Mutations in a minibinder against the phosphocarrier protein HPr

The target was the phosphocarrier protein HPr from Turicimonas muris.

Target sequence: MKTIKVTVLNKLGLHARPATKLTQKANEFLSSLKITNGRREVNGKSIMGVMLMAASRGTELTLIGDGTDEDEMLSELKQMFEDKFGEAQ

Starting binder sequence: SEEKRRVLRLLAELRDAHTEYSARVMKELKRRLPKIMSEEEALRILKRVAKVFAAVYKPLAKIYLEVVDAQ

Predicted complex (target, then binder):
């Protein structure tokens, strides 16, 4: 089990498009993914769960990966947050 | 529009139903495969099955976003 912290950097936050990119990428890995903002924990592979979190820019999230490929999964997800999910802002 | 929201809800439900089903299948395979093969072989098969599930998830996500972008 591995835990990392990421911050939502894109202006619009985890709306439908970045939420789709995040869940699609996570579903490529064997490891389970949980995402928490400290108040709510959701399945990071669930589009409905991630959308319900409604994380805005500036929100710090904890990603909890558990499985054989947890390091690779969390590394790629961290990069996606850092790249603002490909959004210019 | 109200119909767009209803369609998006159905597609999100479809995406999550597939995710939940695949997670259940992967959990059972992880438990059962080592009973009939080595741990290394079991992991290799698990990765292949995960790739099959991912190949289905990708077009579902694309369709969802196409509806998001629809007027």
């Amino acid at each position: 089990m591995k835990t990392i912290k990421v911050t939502v950097l894109n202006k619009l936050g985890l709306h439908a498009r970045p939420a789709t990119k995040l869940t699609q990428k996570a579903n490529e890995f064997l490891s389970s993914l949980k995402i928490t903002n400290g108040r709510r924990e959701v399945n990071g592979k669930s589009i409905m769960g991630v959308m319900l979190m409604a994380a805005s820019r500036g929100t710090e999230l904890t990603l909890i990966g558990d499985g054989t490929d947890e390091d690779e999964m969390l590394s790629e997800l961290k990069q996606m947050f850092e790249d603002k999910f490909g959004e210019a802002q | 529009s109200e119909e767009k929201r209803r369609v998006l809800r159905l597609l999100a439900e479809l995406r999550d139903a597939h995710t939940e089903y695949s997670a259940r299948v992967m959990k059972e395979l992880k438990r059962r495969l080592p009973k009939i093969m080595s741990e290394e072989e079991a992991l290799r098969i698990l990765k292949r099955v995960a790739k099959v599930f991912a190949a289905v998830y990708k077009p579902l996500a694309k369709i969802y976003l196409e509806v998001v972008d629809a007027q």

All structures and changes in binding described here were computed, not measured.

The first step was A12->V, in the binder's first helix. Predicted binding strength was far lower than for the running best, at this point the starting design. A12 had rested against target M48, whereas the valine variant could not be placed on the target with confidence. Valine branches close to the backbone, which may have suited this tight helical position poorly.

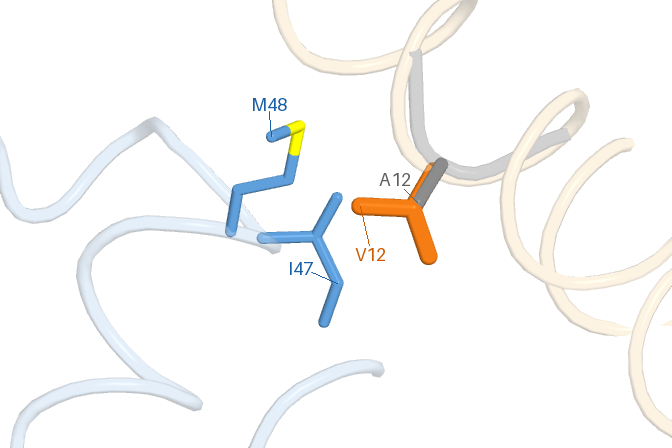
A12->V near target I47 and M48, with the variant laid onto the earlier pose, the old side chain gray, the new one orange and target residues blue. Only one of the repeated predictions is pictured each time, with dashes for its possible hydrogen bonds; the text counts only contacts that most of the models share.

As far as predicted binding went, L43->D was strongly detrimental. The leucine, in the binder's second helix, had lain against target T68, and no reliable complex emerged with aspartate. A short, charged side chain probably could not replace the nonpolar contact, and it may also have destabilized the helix.

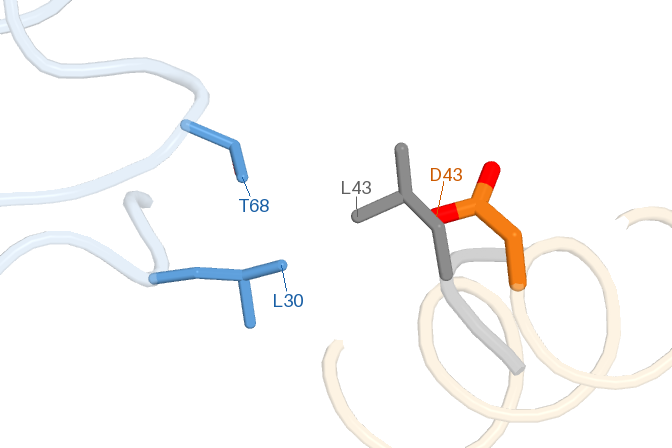
L43->D with target L30 and T68.

Of the running best and the R15->K variant, the better predicted binder was the running best. In the first helix, R15 had hydrogen bonded to target T20 and T23 and packed against T20 and I47. Lysine left the binding pose uncertain. It may have kept a charge beside the hydrophobic I47 without reproducing arginine's hydrogen bonds.

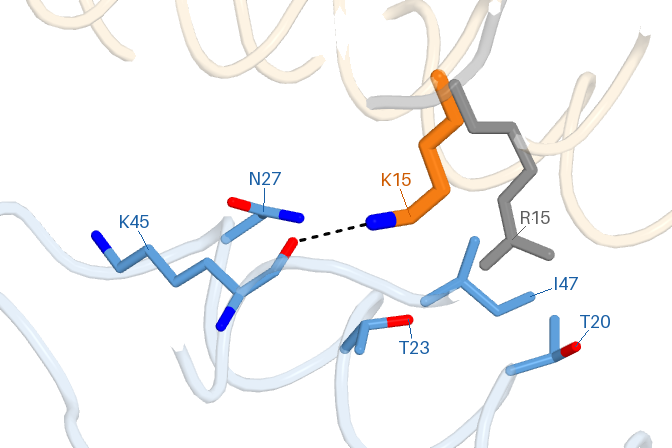
R15->K with target T20, T23, N27, K45 and I47.

Variant A12->M + T19->V + A50->Q behaved in the prediction as a greatly improved binder and became the running best. M12 reached target I47 as well as M48, and V19 kept the threonine's contact with target K45. In the second helix, A50 had only grazed target L30, while Q50 packed against F29 and L30 and hydrogen bonded to the backbone of N27. Binder Y64 also gained a contact with target A16. No single mutation could be credited, but the result suggested that position 12 had room for a long, flexible side chain, and that valine's problem had been shape more than size.

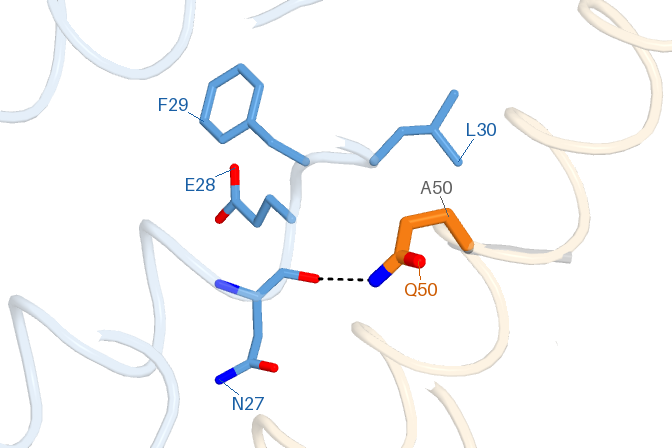
A50->Q with target N27, E28, F29 and L30.

The binder was next changed by D16->A + Y57->E + L65->F. What followed for predicted binding was severe impairment. D16 had hydrogen bonded to target S46 and to the backbone of I47 and M48, and alanine kept only a packing contact with M48. Y57 had hydrogen bonded to target T23 and lain across T23, Q24 and N27, whereas glutamate touched only Q24. F65 added target A16 to the leucine's contacts with R17 and T20, but binder Y64 lost A16 and binder A54 lost target E28. The missing hydrogen bonds were a plausible cause, though the three effects could not be separated.

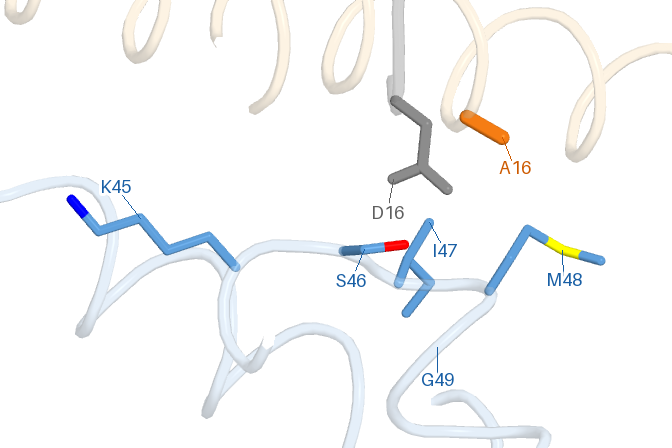
D16->A with target K45, S46, I47, M48 and G49.

Predicted binding strength for the R15->M variant was far higher than for the running best, and the mutation was carried forward. Methionine gave up the hydrogen bonds to target T20 and T23 and kept only the packing against I47. Taken with the lysine result, this suggested that the site preferred an uncharged, hydrophobic side chain. Arginine's hydrogen bonds may have only partly repaid the cost of holding a charge there.

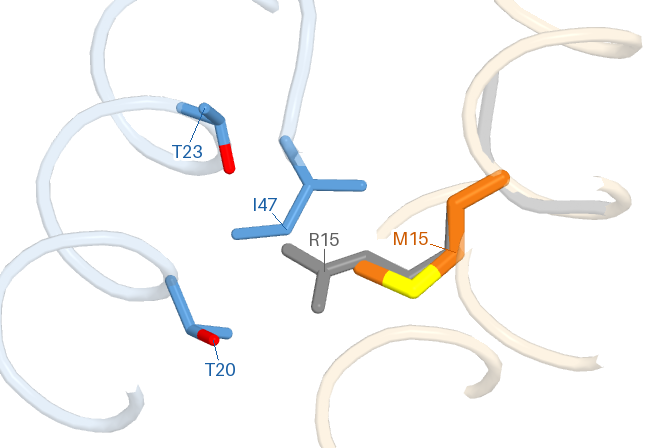
R15->M with target T20, T23 and I47.

For predicted binding, D16->F + A54->T + A61->S was highly detrimental. F16 touched target M48 but could make none of the aspartate's hydrogen bonds. T54 kept the contact with target E28 and added a bond to the N27 backbone, while S61 bonded to target Q24, which alanine had hardly reached. Elsewhere, binder Y64 gained target I47, but binder M12, E13 and K58 lost I47, M48 and Q24, respectively. The new polar contacts apparently did not offset the losses, and suspicion again fell on position 16.

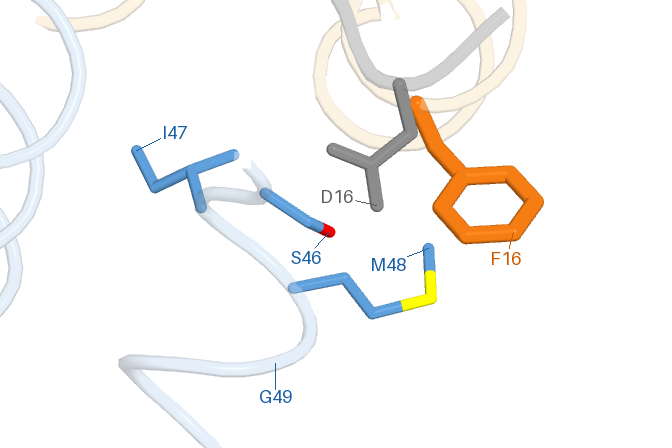
D16->F with target S46, I47, M48 and G49.

Between the running best and L43->K + A61->E + V68->A, the prediction favored the running best by a wide margin. L43 was by now only brushing target L30 and T68, and lysine made no lasting contact. E61 packed against target T20 and Q24 and hydrogen bonded to T23 and the Q24 backbone. A68 lost the valine's contact with target A16, binder Y64 shifted from A16 to T20, and binder E13 left target M48. Uncovering A16 or burying the glutamate's charge could have outweighed the added bonds, but neither was tested alone.

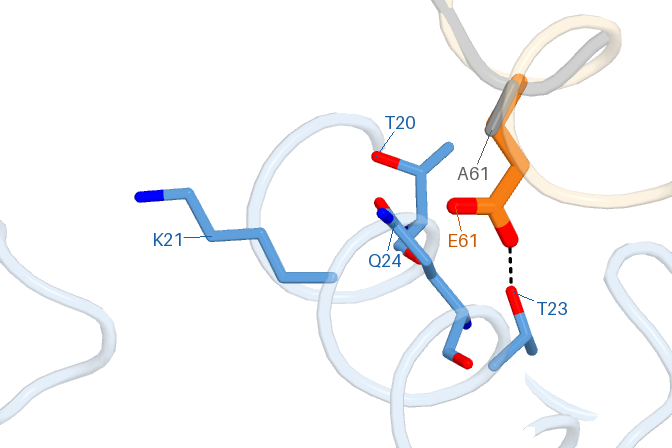
A61->E with target T20, K21, T23 and Q24.

Variant L8->E + E13->Q + R24->K was predicted to bind about as well as the running best and was not kept. Binder positions 8 and 24, both in the first helix, had no persistent contact with the target before or after. Q13 only skimmed target M48, where glutamate had packed against it, so that contact seemed to matter little.

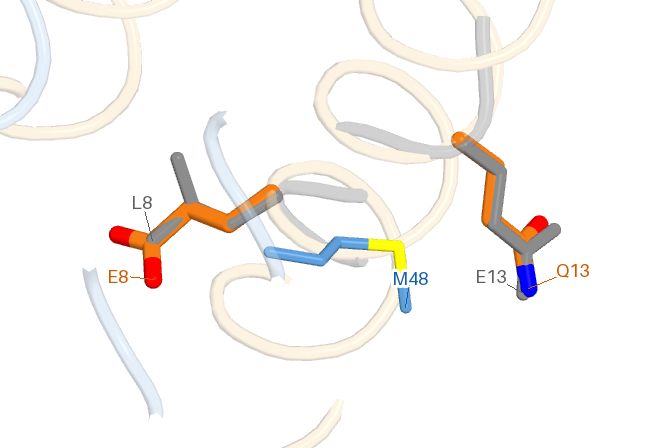
E13->Q and L8->E with target M48.

The next change was D16->H, and the computed consequence was weaker binding. Histidine kept a hydrogen bond to target S46 and the packing on M48, and binder E20 gained a bond to target N43. The bonds to the backbone of target I47 and M48 were lost, however. Exposed backbone NH groups at the start of a helix are good partners for a carboxylate, and an imidazole ring was probably a poor substitute.

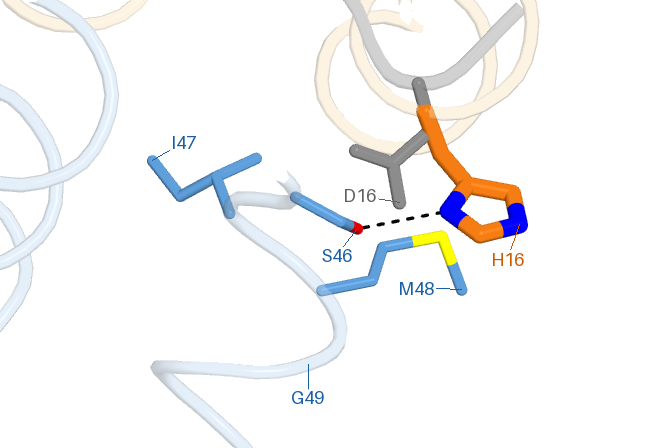
D16->H with target S46, I47, M48 and G49.

With M26->K, predicted binding strength was level with the running best, which stayed in place. Methionine had made only glancing contact with target L30. Lysine packed against it but also brought a positive charge close to target K45. The two effects may have cancelled, or both may have been small.

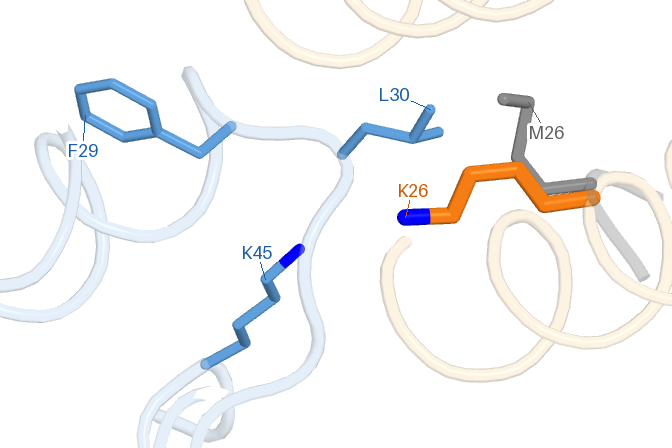
M26->K with target F29, L30 and K45.

As far as modelled binding went, A61->S on its own was neutral, and it was not adopted. Serine hydrogen bonded to target Q24, which alanine had scarcely touched, while binder K58 lost its contact with that residue. One contact was in effect traded for another. This made the serine an unlikely sole cause of the earlier loss with D16->F + A54->T + A61->S.

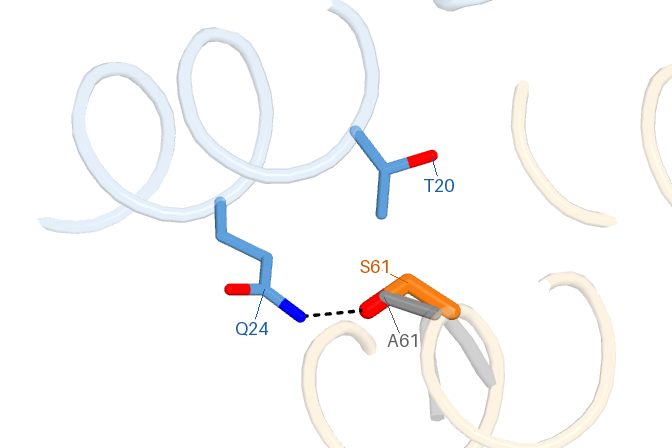
A61->S with target T20 and Q24.

Of the running best and the S22->A variant, neither was predicted to be the better binder, so serine stayed. This position in the binder's first helix made no sustained contact with the target as either residue, consistent with the lack of effect.

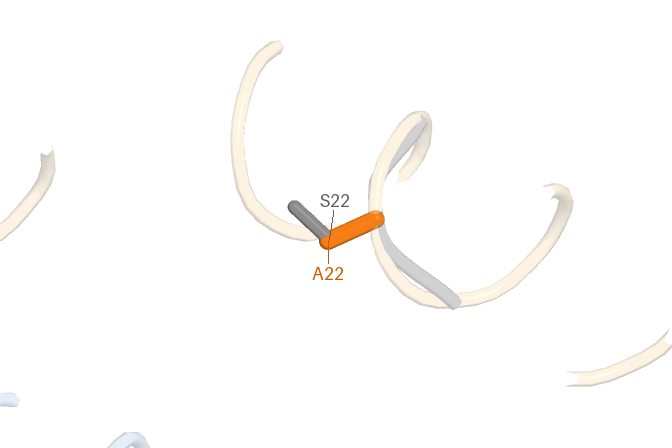
S22->A, with no target residue close enough to be drawn.

Variant D16->T was modelled as a compromised binder. Threonine still touched target M48 but made none of the hydrogen bonds to S46 or the I47 and M48 backbone. Binder E13 also lost target M48, and binder V68 lost target A16. As with histidine, polarity alone did not seem enough, which pointed to a need for the aspartate's charge and geometry.

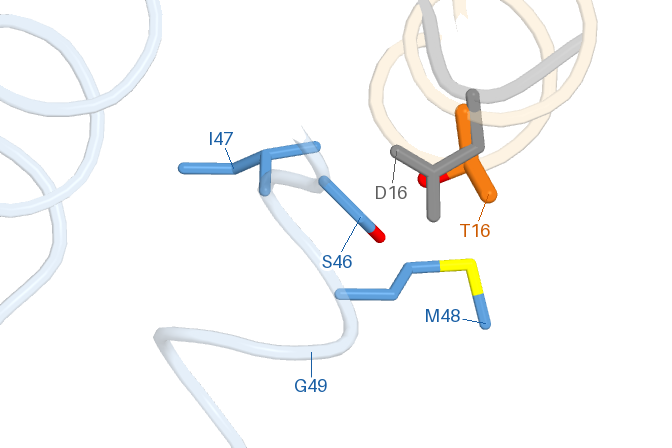
D16->T with target S46, I47, M48 and G49.

The binder was then changed by E13->I + L46->M + K58->H, with no net effect on predicted binding, and the running best was retained. I13 loosened the contact with target M48, and M46 lay against target L30 as leucine had. K58 had simply packed on target Q24, whereas H58 packed against and hydrogen bonded to both Q24 and E28. Binder A61 also settled against Q24. The contacts did not explain why this richer network brought no gain.

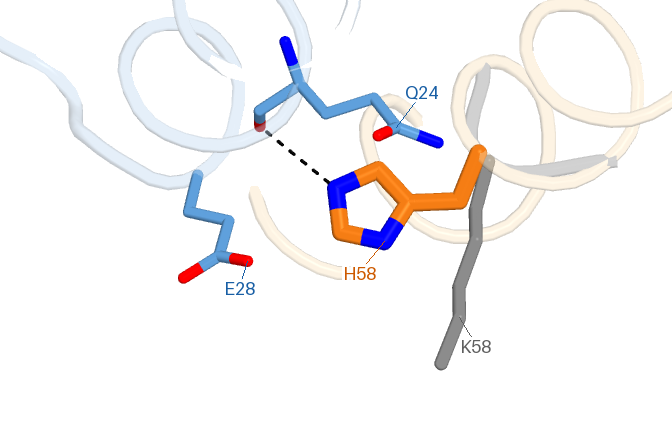
K58->H with target Q24 and E28.

Computed binding strength for R9->A was about the same as for the running best, and arginine was kept. R9, early in the first helix, had packed against target M48, which alanine did not reach. The contact seemed dispensable, perhaps because binder M12 and D16 already covered that methionine.

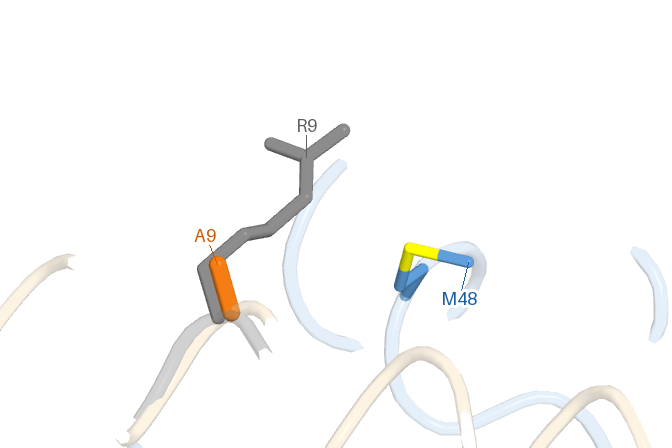
R9->A with target M48.

For expected binding, V19->Q + L46->M + K47->M was neutral and was not carried forward. Q19 kept the packing on target K45 and added a hydrogen bond to target N43. Binder M46 and M47 both lay against target L30, as leucine and lysine had. These positions seemed to accept different side chains as long as the packing was preserved.

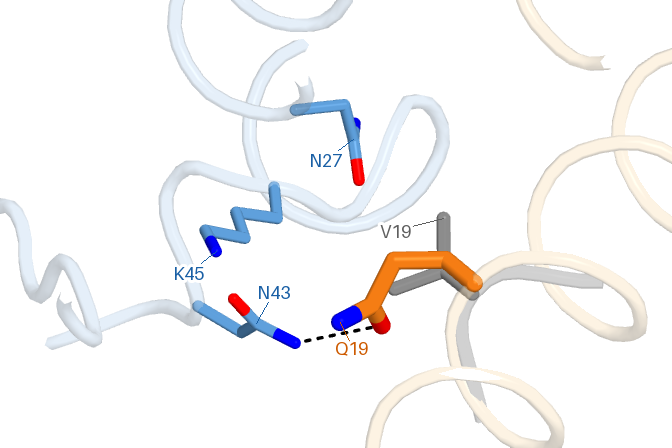
V19->Q with target N27, N43 and K45.

The best design overall carried A12->M + R15->M + T19->V + A50->Q. It had a confidently modelled interface and was predicted to bind far better than the starting design.

Final binder sequence: SEEKRRVLRLLMELMDAHVEYSARVMKELKRRLPKIMSEEEALRILKRVQKVFAAVYKPLAKIYLEVVDAQ

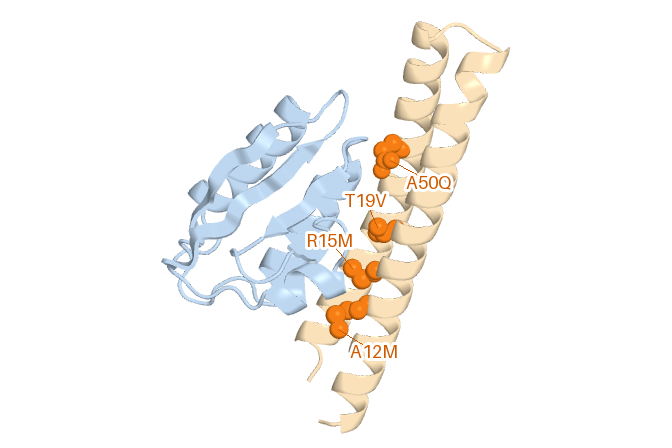
The final complex, with the target pale blue, the binder pale orange and the side chains that differ from the start shown as orange spheres.

The predictions favored a binder that met target S46, I47 and M48 with an aspartate and nearby hydrophobic side chains. Binder D16 supplied the hydrogen bonds, and every variant that replaced it fared worse, including histidine and threonine tried alone. At position 15, methionine against target I47 was favored over arginine, and arginine over lysine. At position 12, methionine belonged to the best design, while the branched valine was strongly disfavored.

Along the second helix, the favored design had Q50 reaching target F29, L30 and the N27 backbone, Y57 lying across T23, Q24 and N27, and Y64, L65 and V68 covering A16, R17 and T20. None of these was tested alone, nor was the salt bridge from binder D69 to target R17. Binder positions 9, 13, 19, 22, 26, 46, 47 and 58 tolerated the substitutions tried.

The predictions argued against aspartate at binder position 43 and, less certainly, against stripping the packing from target A16. They also gave no reward for added hydrogen bonds to target Q24, E28 or N43, and favored keeping the bonds from D16 while placing uncharged packing against target I47.